The target was the DUF4258 domain-containing protein from Fusobacterium, or possibly one domain of it.

Target sequence: MANIFTTRRIREELDLRNLACVVGTILRNENKEDIDDLQIFNLQETTMINKQEVPERIEQIPLGYKNNQKCSVWAVKSIDPTYGEVWTIMYPSEY

Starting nanobody, numbered sequentially along the chain: EVQLVESGGGVVQPGGSLRLSCVASRIDVSLGLMAWYRQTPGNQRDWLATIVFGGITFYADSVKGRFTVSRDNAKNTVYLQMNSLRPEDTALYYCRDFLGDYWGQGTLVTVSS

This is the structural model for those sequences.
């Protein structure tokens, strides 16, 4: 089971519906080959674009609602001494 | 306090079907991220399926096409429809409110002849 953390800013500022879509995609991606340690999420009006650079992948995921909070969100995989592999969801400026 | 109560587990033959239910209290399942996991003895809980706001669903490859997650907002309940069950699906099944990090107690599914 992947452990997923958020920064304080994400927890306080990101619309919960947007956060749910990001988390749902991270969980689904656990089953895929060649998942990059950096997952990029571009949240648009009706669509979220999930992409990674190595190997290059781009996927459009419908949000199912009209999003008023267009932004970019990153998920960064790391190894935590206590929890093992973790994904931390953050704004790009927090990297 | 938030409570999640799973039910619908039981013993079923290979190829059979079961529908699991997760009744939630003090949270609104339509506004969050609800997920199903399963656990076999000595192993970590494995993610199976997620339903998010707007009804979008995500599935683990191991269950895609056989399992369907859905919800009934009027009953504040999330379902896992399990078809074409196999012996390797034998496990304790949990629902989870991911954003609040609440878990149910689990319901046991046994697939054997």
């Amino acid at each position: 089971m992947a452990n997923i953390f958020t920064t304080r800013r994400i927890r306080e500022e990101l619309d919960l519906r947007n956060l749910a879509c990001v988390v749902g995609t991270i969980l689904r991606n656990e089953n895929k080959e060649d998942i990059d340690d950096l997952q990029i999420f571009n949240l648009q009006e009706t669509t979220m674009i999930n992409k990674q650079e190595v190997p290059e992948r781009i996927e459009q995921i419908p949000l199912g609602y009209k999003n008023n909070q267009k932004c970019s969100v990153w998920a960064v995989k790391s190894i935590d001494p206590t929890y093992g592999e973790v994904w931390t969801i953050m704004y790009p400026s927090e990297y | 306090e938030v409570q999640l109560v799973e039910s619908g587990g039981g013993v079923v033959q290979p190829g059979g079907s079961l529908r699991l239910s997760c009744v939630a209290s003090r949270i609104d399942v339509s506004l969050g991220l609800m997920a199903w996991y399963r656990q076999t003895p000595g192993n970590q809980r494995d993610w199976l399926a997620t339903i998010v706001f707007g009804g979008i669903t995500f599935y683990a490859d191991s269950v895609k096409g056989r399992f369907t997650v859905s919800r009934d907002n009027a009953k504040n309940t999330v379902y896992l429809q399990m078809n074409s069950l196999r012996p390797e699906d034998t496990a304790l099944y949990y629902c989870r409110d991911f954003l609040g990090d609440y878990w149910g107690q689990g319901t046991l599914v046994t697939v054997s002849s």

All structures and outcomes here were computed rather than measured, so every effect on binding should be read as a prediction.

The first mutant, F53I/F98V, was predicted to strengthen binding. The starting nanobody could not be placed on the target with any certainty, but now I53 in CDR2 lay against target L16 and R17, and V98 in CDR3 met target L27. Both edits traded an aromatic ring for a smaller, branched hydrocarbon, which may have fitted more easily against these helical residues. Their separate shares of the gain were unknown, and both went forward in the new incumbent.

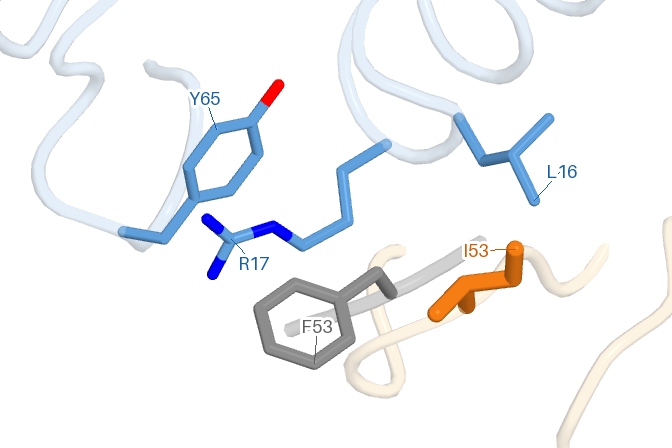
F53I near target L16, R17 and Y65, with the old side chain in gray, the new one in orange and the target's residues in blue. Each close-up shows one of several predicted models, with close polar atoms joined by dashes; the description keeps to bonds found in a majority of the models.

L33R, in CDR1, ranked far lower than the incumbent. The binder's L33 had rested on target A20 and V23, and with arginine there the model no longer settled on a binding mode. Those two small nonpolar residues offer nothing to balance a charge, so a long, positive side chain was probably a poor match.

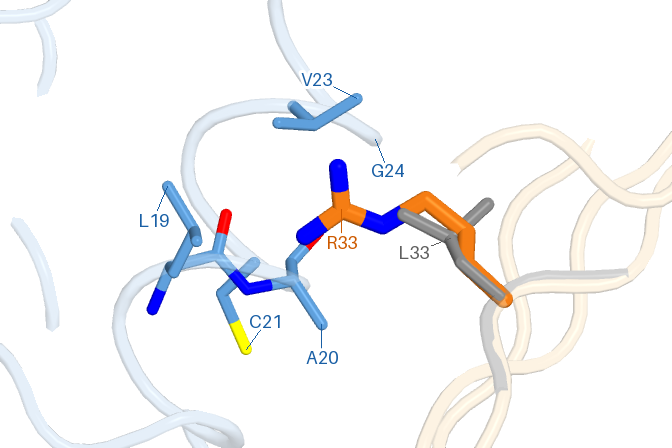
L33R laid onto the earlier design's pose, with target L19, A20, C21, V23 and G24.

The pair L33I/I53F was predicted to be deleterious. In the incumbent, L33 covered target A20 and V23 while I53 touched target L16 and R17; the mutant's placement was uncertain. Both positions stayed hydrophobic, which suggested a problem of shape. The returning ring at 53, the shifted branch at 33, or both could have been responsible.

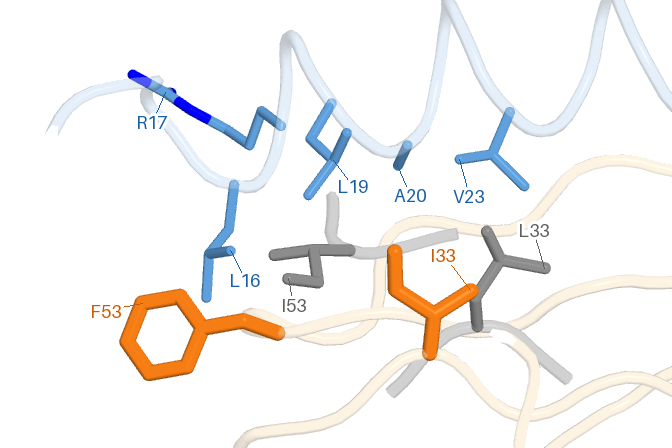
L33I and I53F with target L16, R17, L19, A20 and V23.

Y59F, in CDR2, was predicted to weaken binding. The binder's Y59 had only grazed target R28, yet removing its hydroxyl left no reliable model of the complex. So faint a contact did not explain the loss, and the tyrosine stayed.

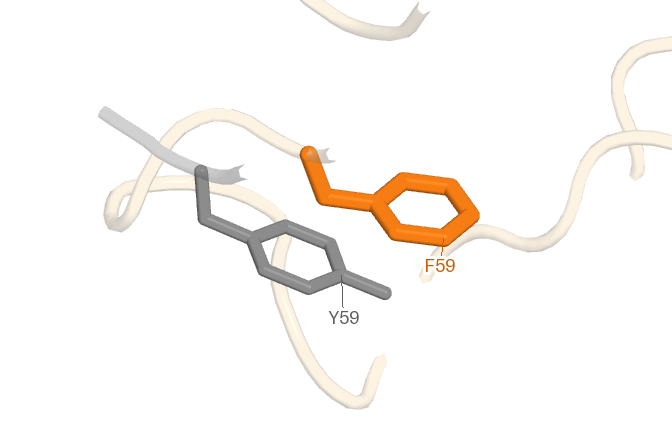
Close-up of Y59F, with no target residue near enough to be drawn.

A large drop in predicted binding followed I53T/V98M. The incumbent's contacts, I53 with target L16 and R17 and V98 with target L27, gave way to an uncertain arrangement. Threonine keeps the branching of isoleucine but is smaller and more polar, while methionine is longer and more flexible than valine. Either change could have spoiled a close nonpolar fit.

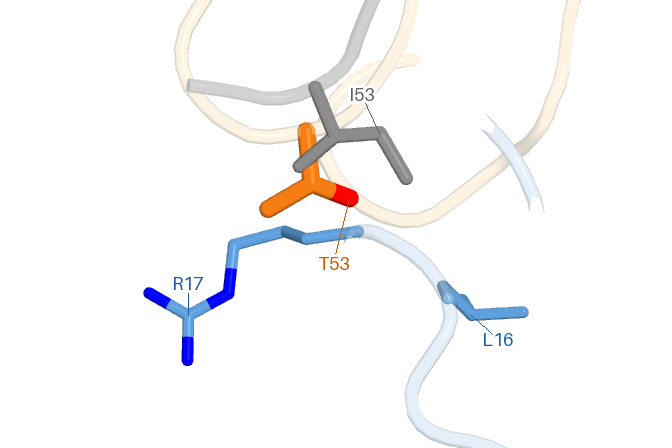
I53T with target L16 and R17.

S30N/V98F ranked lower, and the model could not position it dependably. S30 in CDR1 had made no lasting contact with the target, whereas V98 had leaned on target L27. Crowding from the restored phenylalanine was therefore the more obvious explanation, although an effect of N30 on the loop could not be excluded.

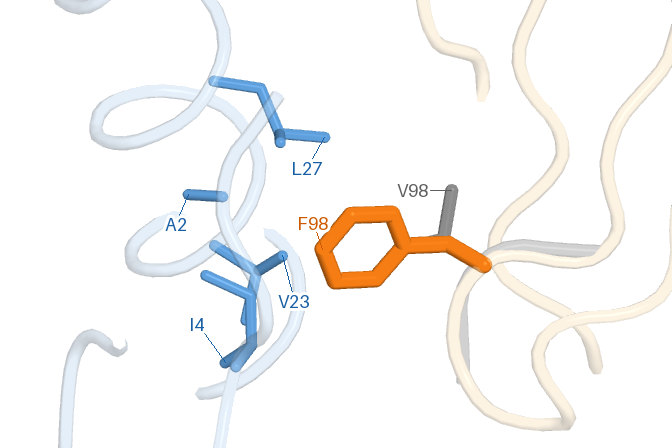
V98F laid onto the earlier design's pose, with target A2, I4, V23 and L27.

L31R/G54S was predicted to be strongly beneficial. In CDR2, G54 had held no steady contact, but S54 formed a hydrogen bond to the backbone of target L63 and sat against target Y65. Serine is small and polar, well suited to approaching a loop whose backbone groups are accessible. Position 31 in CDR1 did not engage the target consistently as either leucine or arginine. The contacts thus pointed to S54, though no mutant tested it alone, and the incumbent took on both edits.

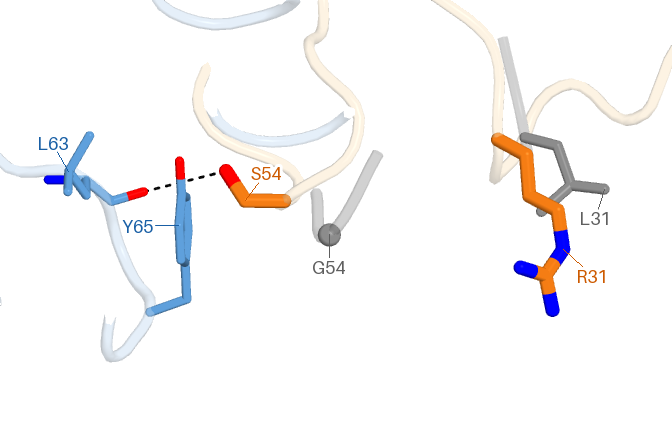
G54S and L31R with target L63 and Y65.

With I56L/V98M, predicted binding weakened sharply. I56 in CDR2 had lain along target L63 and G64, and V98 against target L27, but the mutant had no well-defined placement. Leucine has the same atoms as isoleucine, branched differently, and may have followed the target loop less closely. However, V98M had now appeared in two heavily penalized mutants, so I56L might have contributed little.

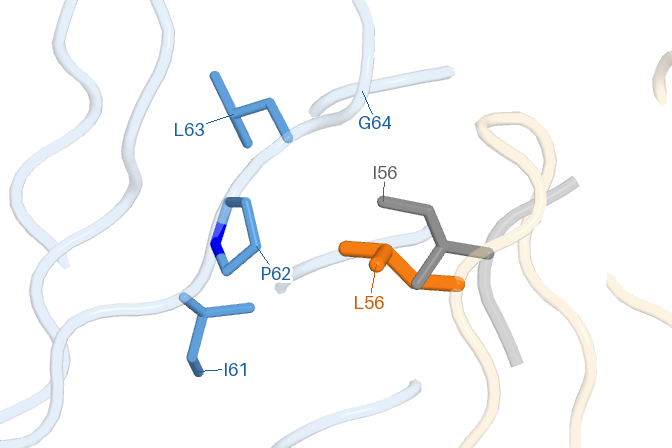
I56L with target I61, P62, L63 and G64.

G32S, in CDR1, ranked higher and became part of the incumbent. Neither glycine nor serine at this position kept in touch with the target, but the binder's V52 gained a contact with target C21. Replacing glycine restricts the backbone, so the serine may have steadied CDR1 and helped the neighboring CDR2 settle. Any such benefit would have been indirect.

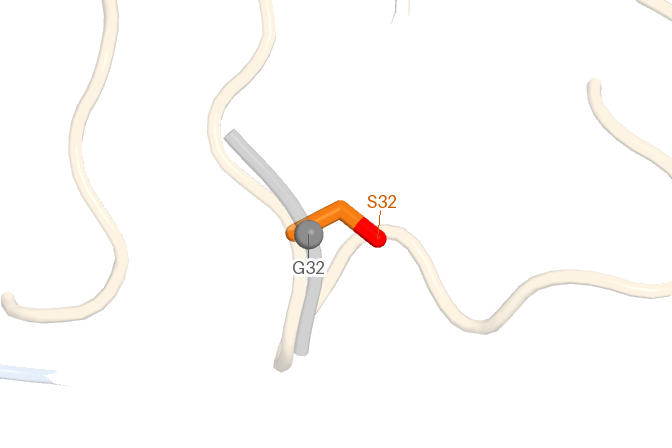
Close-up of G32S, with no target residue within drawing range.

The mutant F58V/L99I was predicted to be highly deleterious. F58 in CDR2 had spread across target G24, R28 and I61, and L99 in CDR3 had met target L19 and V23. After the edits, the docking became uncertain. A glycine in a helix leaves room for a ring to lie close, and valine probably could not cover the same surface. Moving the branch at 99 may have added to the cost.

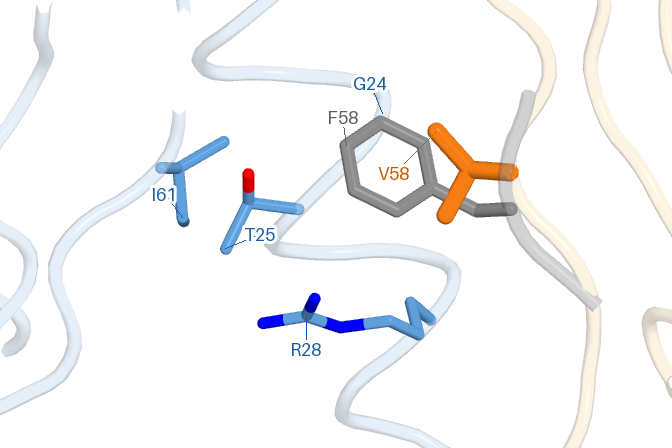
F58V with target G24, T25, R28 and I61.

D101L, in CDR3, was predicted to weaken binding greatly. Neither the aspartate nor the leucine made a persistent contact with the target, so the contacts gave no account of the result. One possibility was that a polar side chain here suited the solvent or supported the shape of CDR3 in a way that leucine could not.

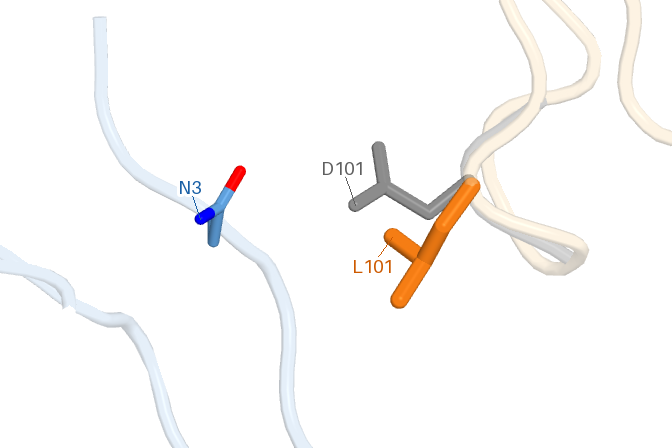
D101L with target N3.

L33S/T50W fell far below the incumbent in rank. L33 had covered target A20 and V23, and T50 in CDR2 had just brushed target G24 and L27; the mutant could not be docked convincingly. Serine removed most of the nonpolar surface at 33, while tryptophan brought a very large ring to a spot already close to the target. Lost packing and crowding were both plausible.

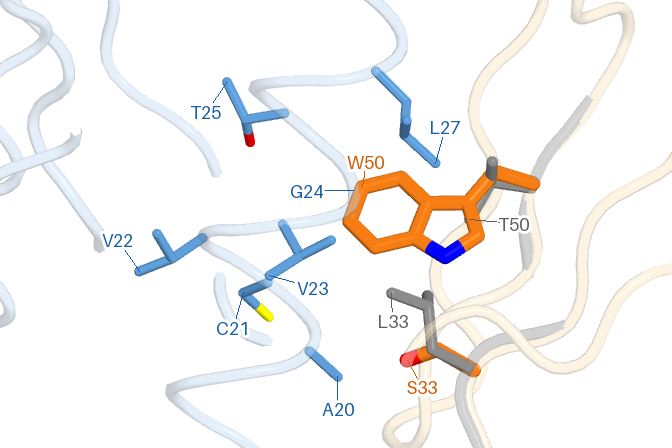
T50W and L33S laid onto the earlier design's pose, with target A20, C21, V22, V23, G24, T25 and L27.

T50W/I53F was also predicted to be strongly deleterious. The light touch of T50 on target G24 and L27, and the fit of I53 against target L16, R17 and A20, were replaced by an unresolved interface. Each edit had already featured in a lower-ranking pair. Together the results suggested little room for extra aromatic bulk along these helical residues, without showing which ring mattered more.

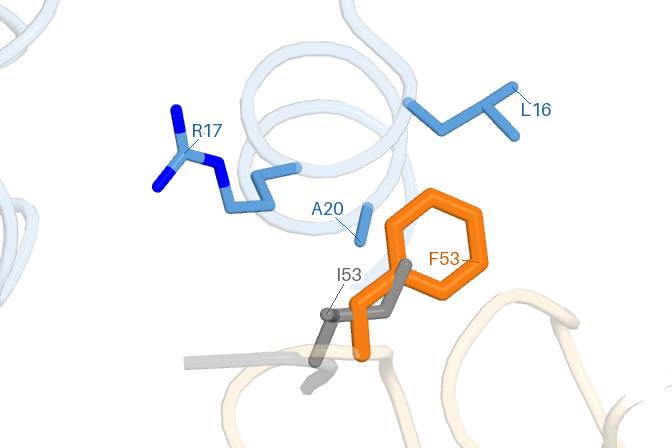
I53F with target L16, R17 and A20.

For L33G/L99T, the prediction was much weaker binding, and no clear binding mode emerged. The two binder leucines had shared target V23, with L33 also reaching target A20 and L99 reaching target L19. Glycine removed one side chain entirely and threonine made the other shorter and more polar, probably leaving this hydrophobic patch poorly covered.

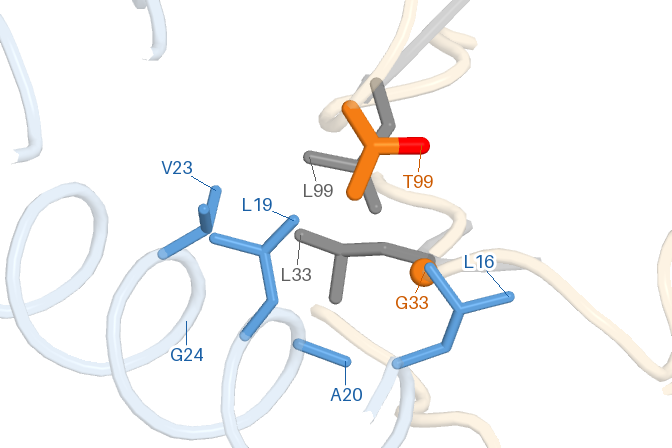
L33G and L99T with target L16, L19, A20, V23 and G24.

I53S/S54G ranked much lower. I53 had nestled against target L16, R17 and A20, while S54 had hydrogen-bonded to the backbone of target L63 and touched target G64 and Y65. The mutant's position on the target was left in doubt. Trimming both side chains likely loosened the hold of CDR2 on the helical surface and the loop at once.

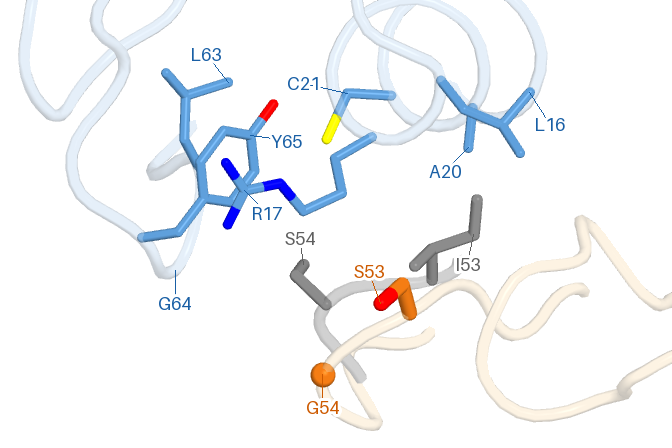
I53S and S54G laid onto the earlier design's pose, with target L16, R17, A20, C21, L63, G64 and Y65.

L33V/D101N was predicted to be beneficial, and both edits entered the incumbent. V33 kept the contact with target A20 but no longer reached target V23, and N101 came lightly against target N3, where D101 had made no steady contact. Elsewhere, the binder's V52 lost target C21 and its L99 lost target V23, so added packing did not explain the gain. Valine may have supplied enough nonpolar surface in less space, or asparagine may have helped by shedding a charge while staying polar. The two effects could not be separated.

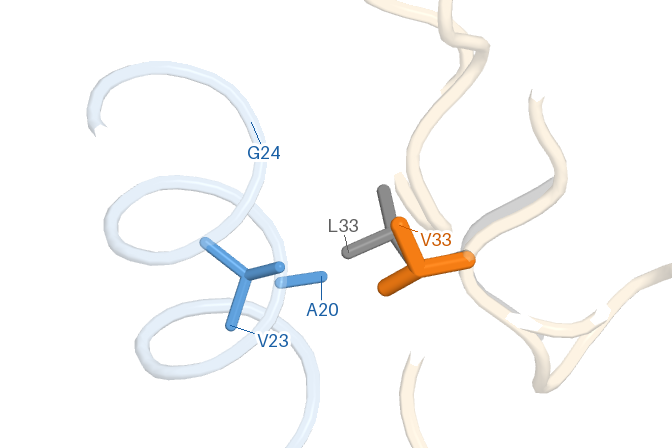
L33V with target A20, V23 and G24.

F58R was predicted to weaken binding substantially. The binder's F58 had lain across target G24, T25, R28 and I61. Arginine still reached target G24 and R28, but gave up target T25 and I61 and brought its positive charge close to that of target R28. Repulsion combined with lost packing was the likely cause, and the incumbent kept its phenylalanine.

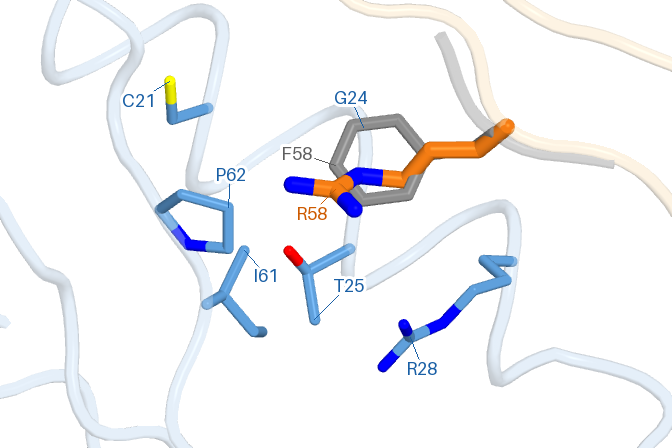
F58R with target C21, G24, T25, R28, I61 and P62.

The best design overall carried L31R/G32S/L33V/F53I/G54S/F98V/D101N. It ranked far higher than the starting nanobody, and its interface was predicted with confidence.

Final sequence: EVQLVESGGGVVQPGGSLRLSCVASRIDVSRSVMAWYRQTPGNQRDWLATIVISGITFYADSVKGRFTVSRDNAKNTVYLQMNSLRPEDTALYYCRDVLGNYWGQGTLVTVSS

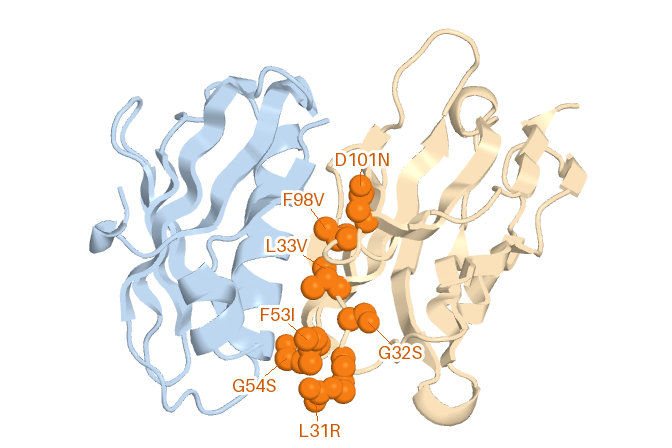
The whole final complex, with the target in pale blue, the binder in pale orange and the side chains that differ from the start as orange spheres.

Taken together, the predictions favored moderately sized hydrocarbon side chains against the target's helical surface. The binder's I53 covered target L16, R17 and A20, its V33 and V52 also met target A20, its L99 met target L19, and its V98 met target L27. An aromatic ring was favored at binder position 58, across target G24, T25, R28 and I61. At the target loop, the preferred arrangement was a small hydrogen-bonding serine at binder position 54, engaging the L63 backbone and touching Y65, with the binder's I56 resting on target L63.

The framework took part too, although these residues were never varied. Its W47 lay against target L27, R28 and N31, while its Y37, R45 and W103 gathered around target M1 and its Q44 hydrogen-bonded to that residue's backbone. Away from the main contacts, the predictions favored serine over glycine at binder position 32, tyrosine over phenylalanine at 59, and a polar residue at 101.

The clearest changes to avoid, as modeled, were arginine at binder position 33, facing nonpolar target residues, arginine at 58, beside target R28, and leucine at 101. The evidence against other changes came only from paired edits and was less certain. It argued against bulky or long side chains at binder positions 50, 53 and 98, and against very small or polar ones at 33, 53 and 99.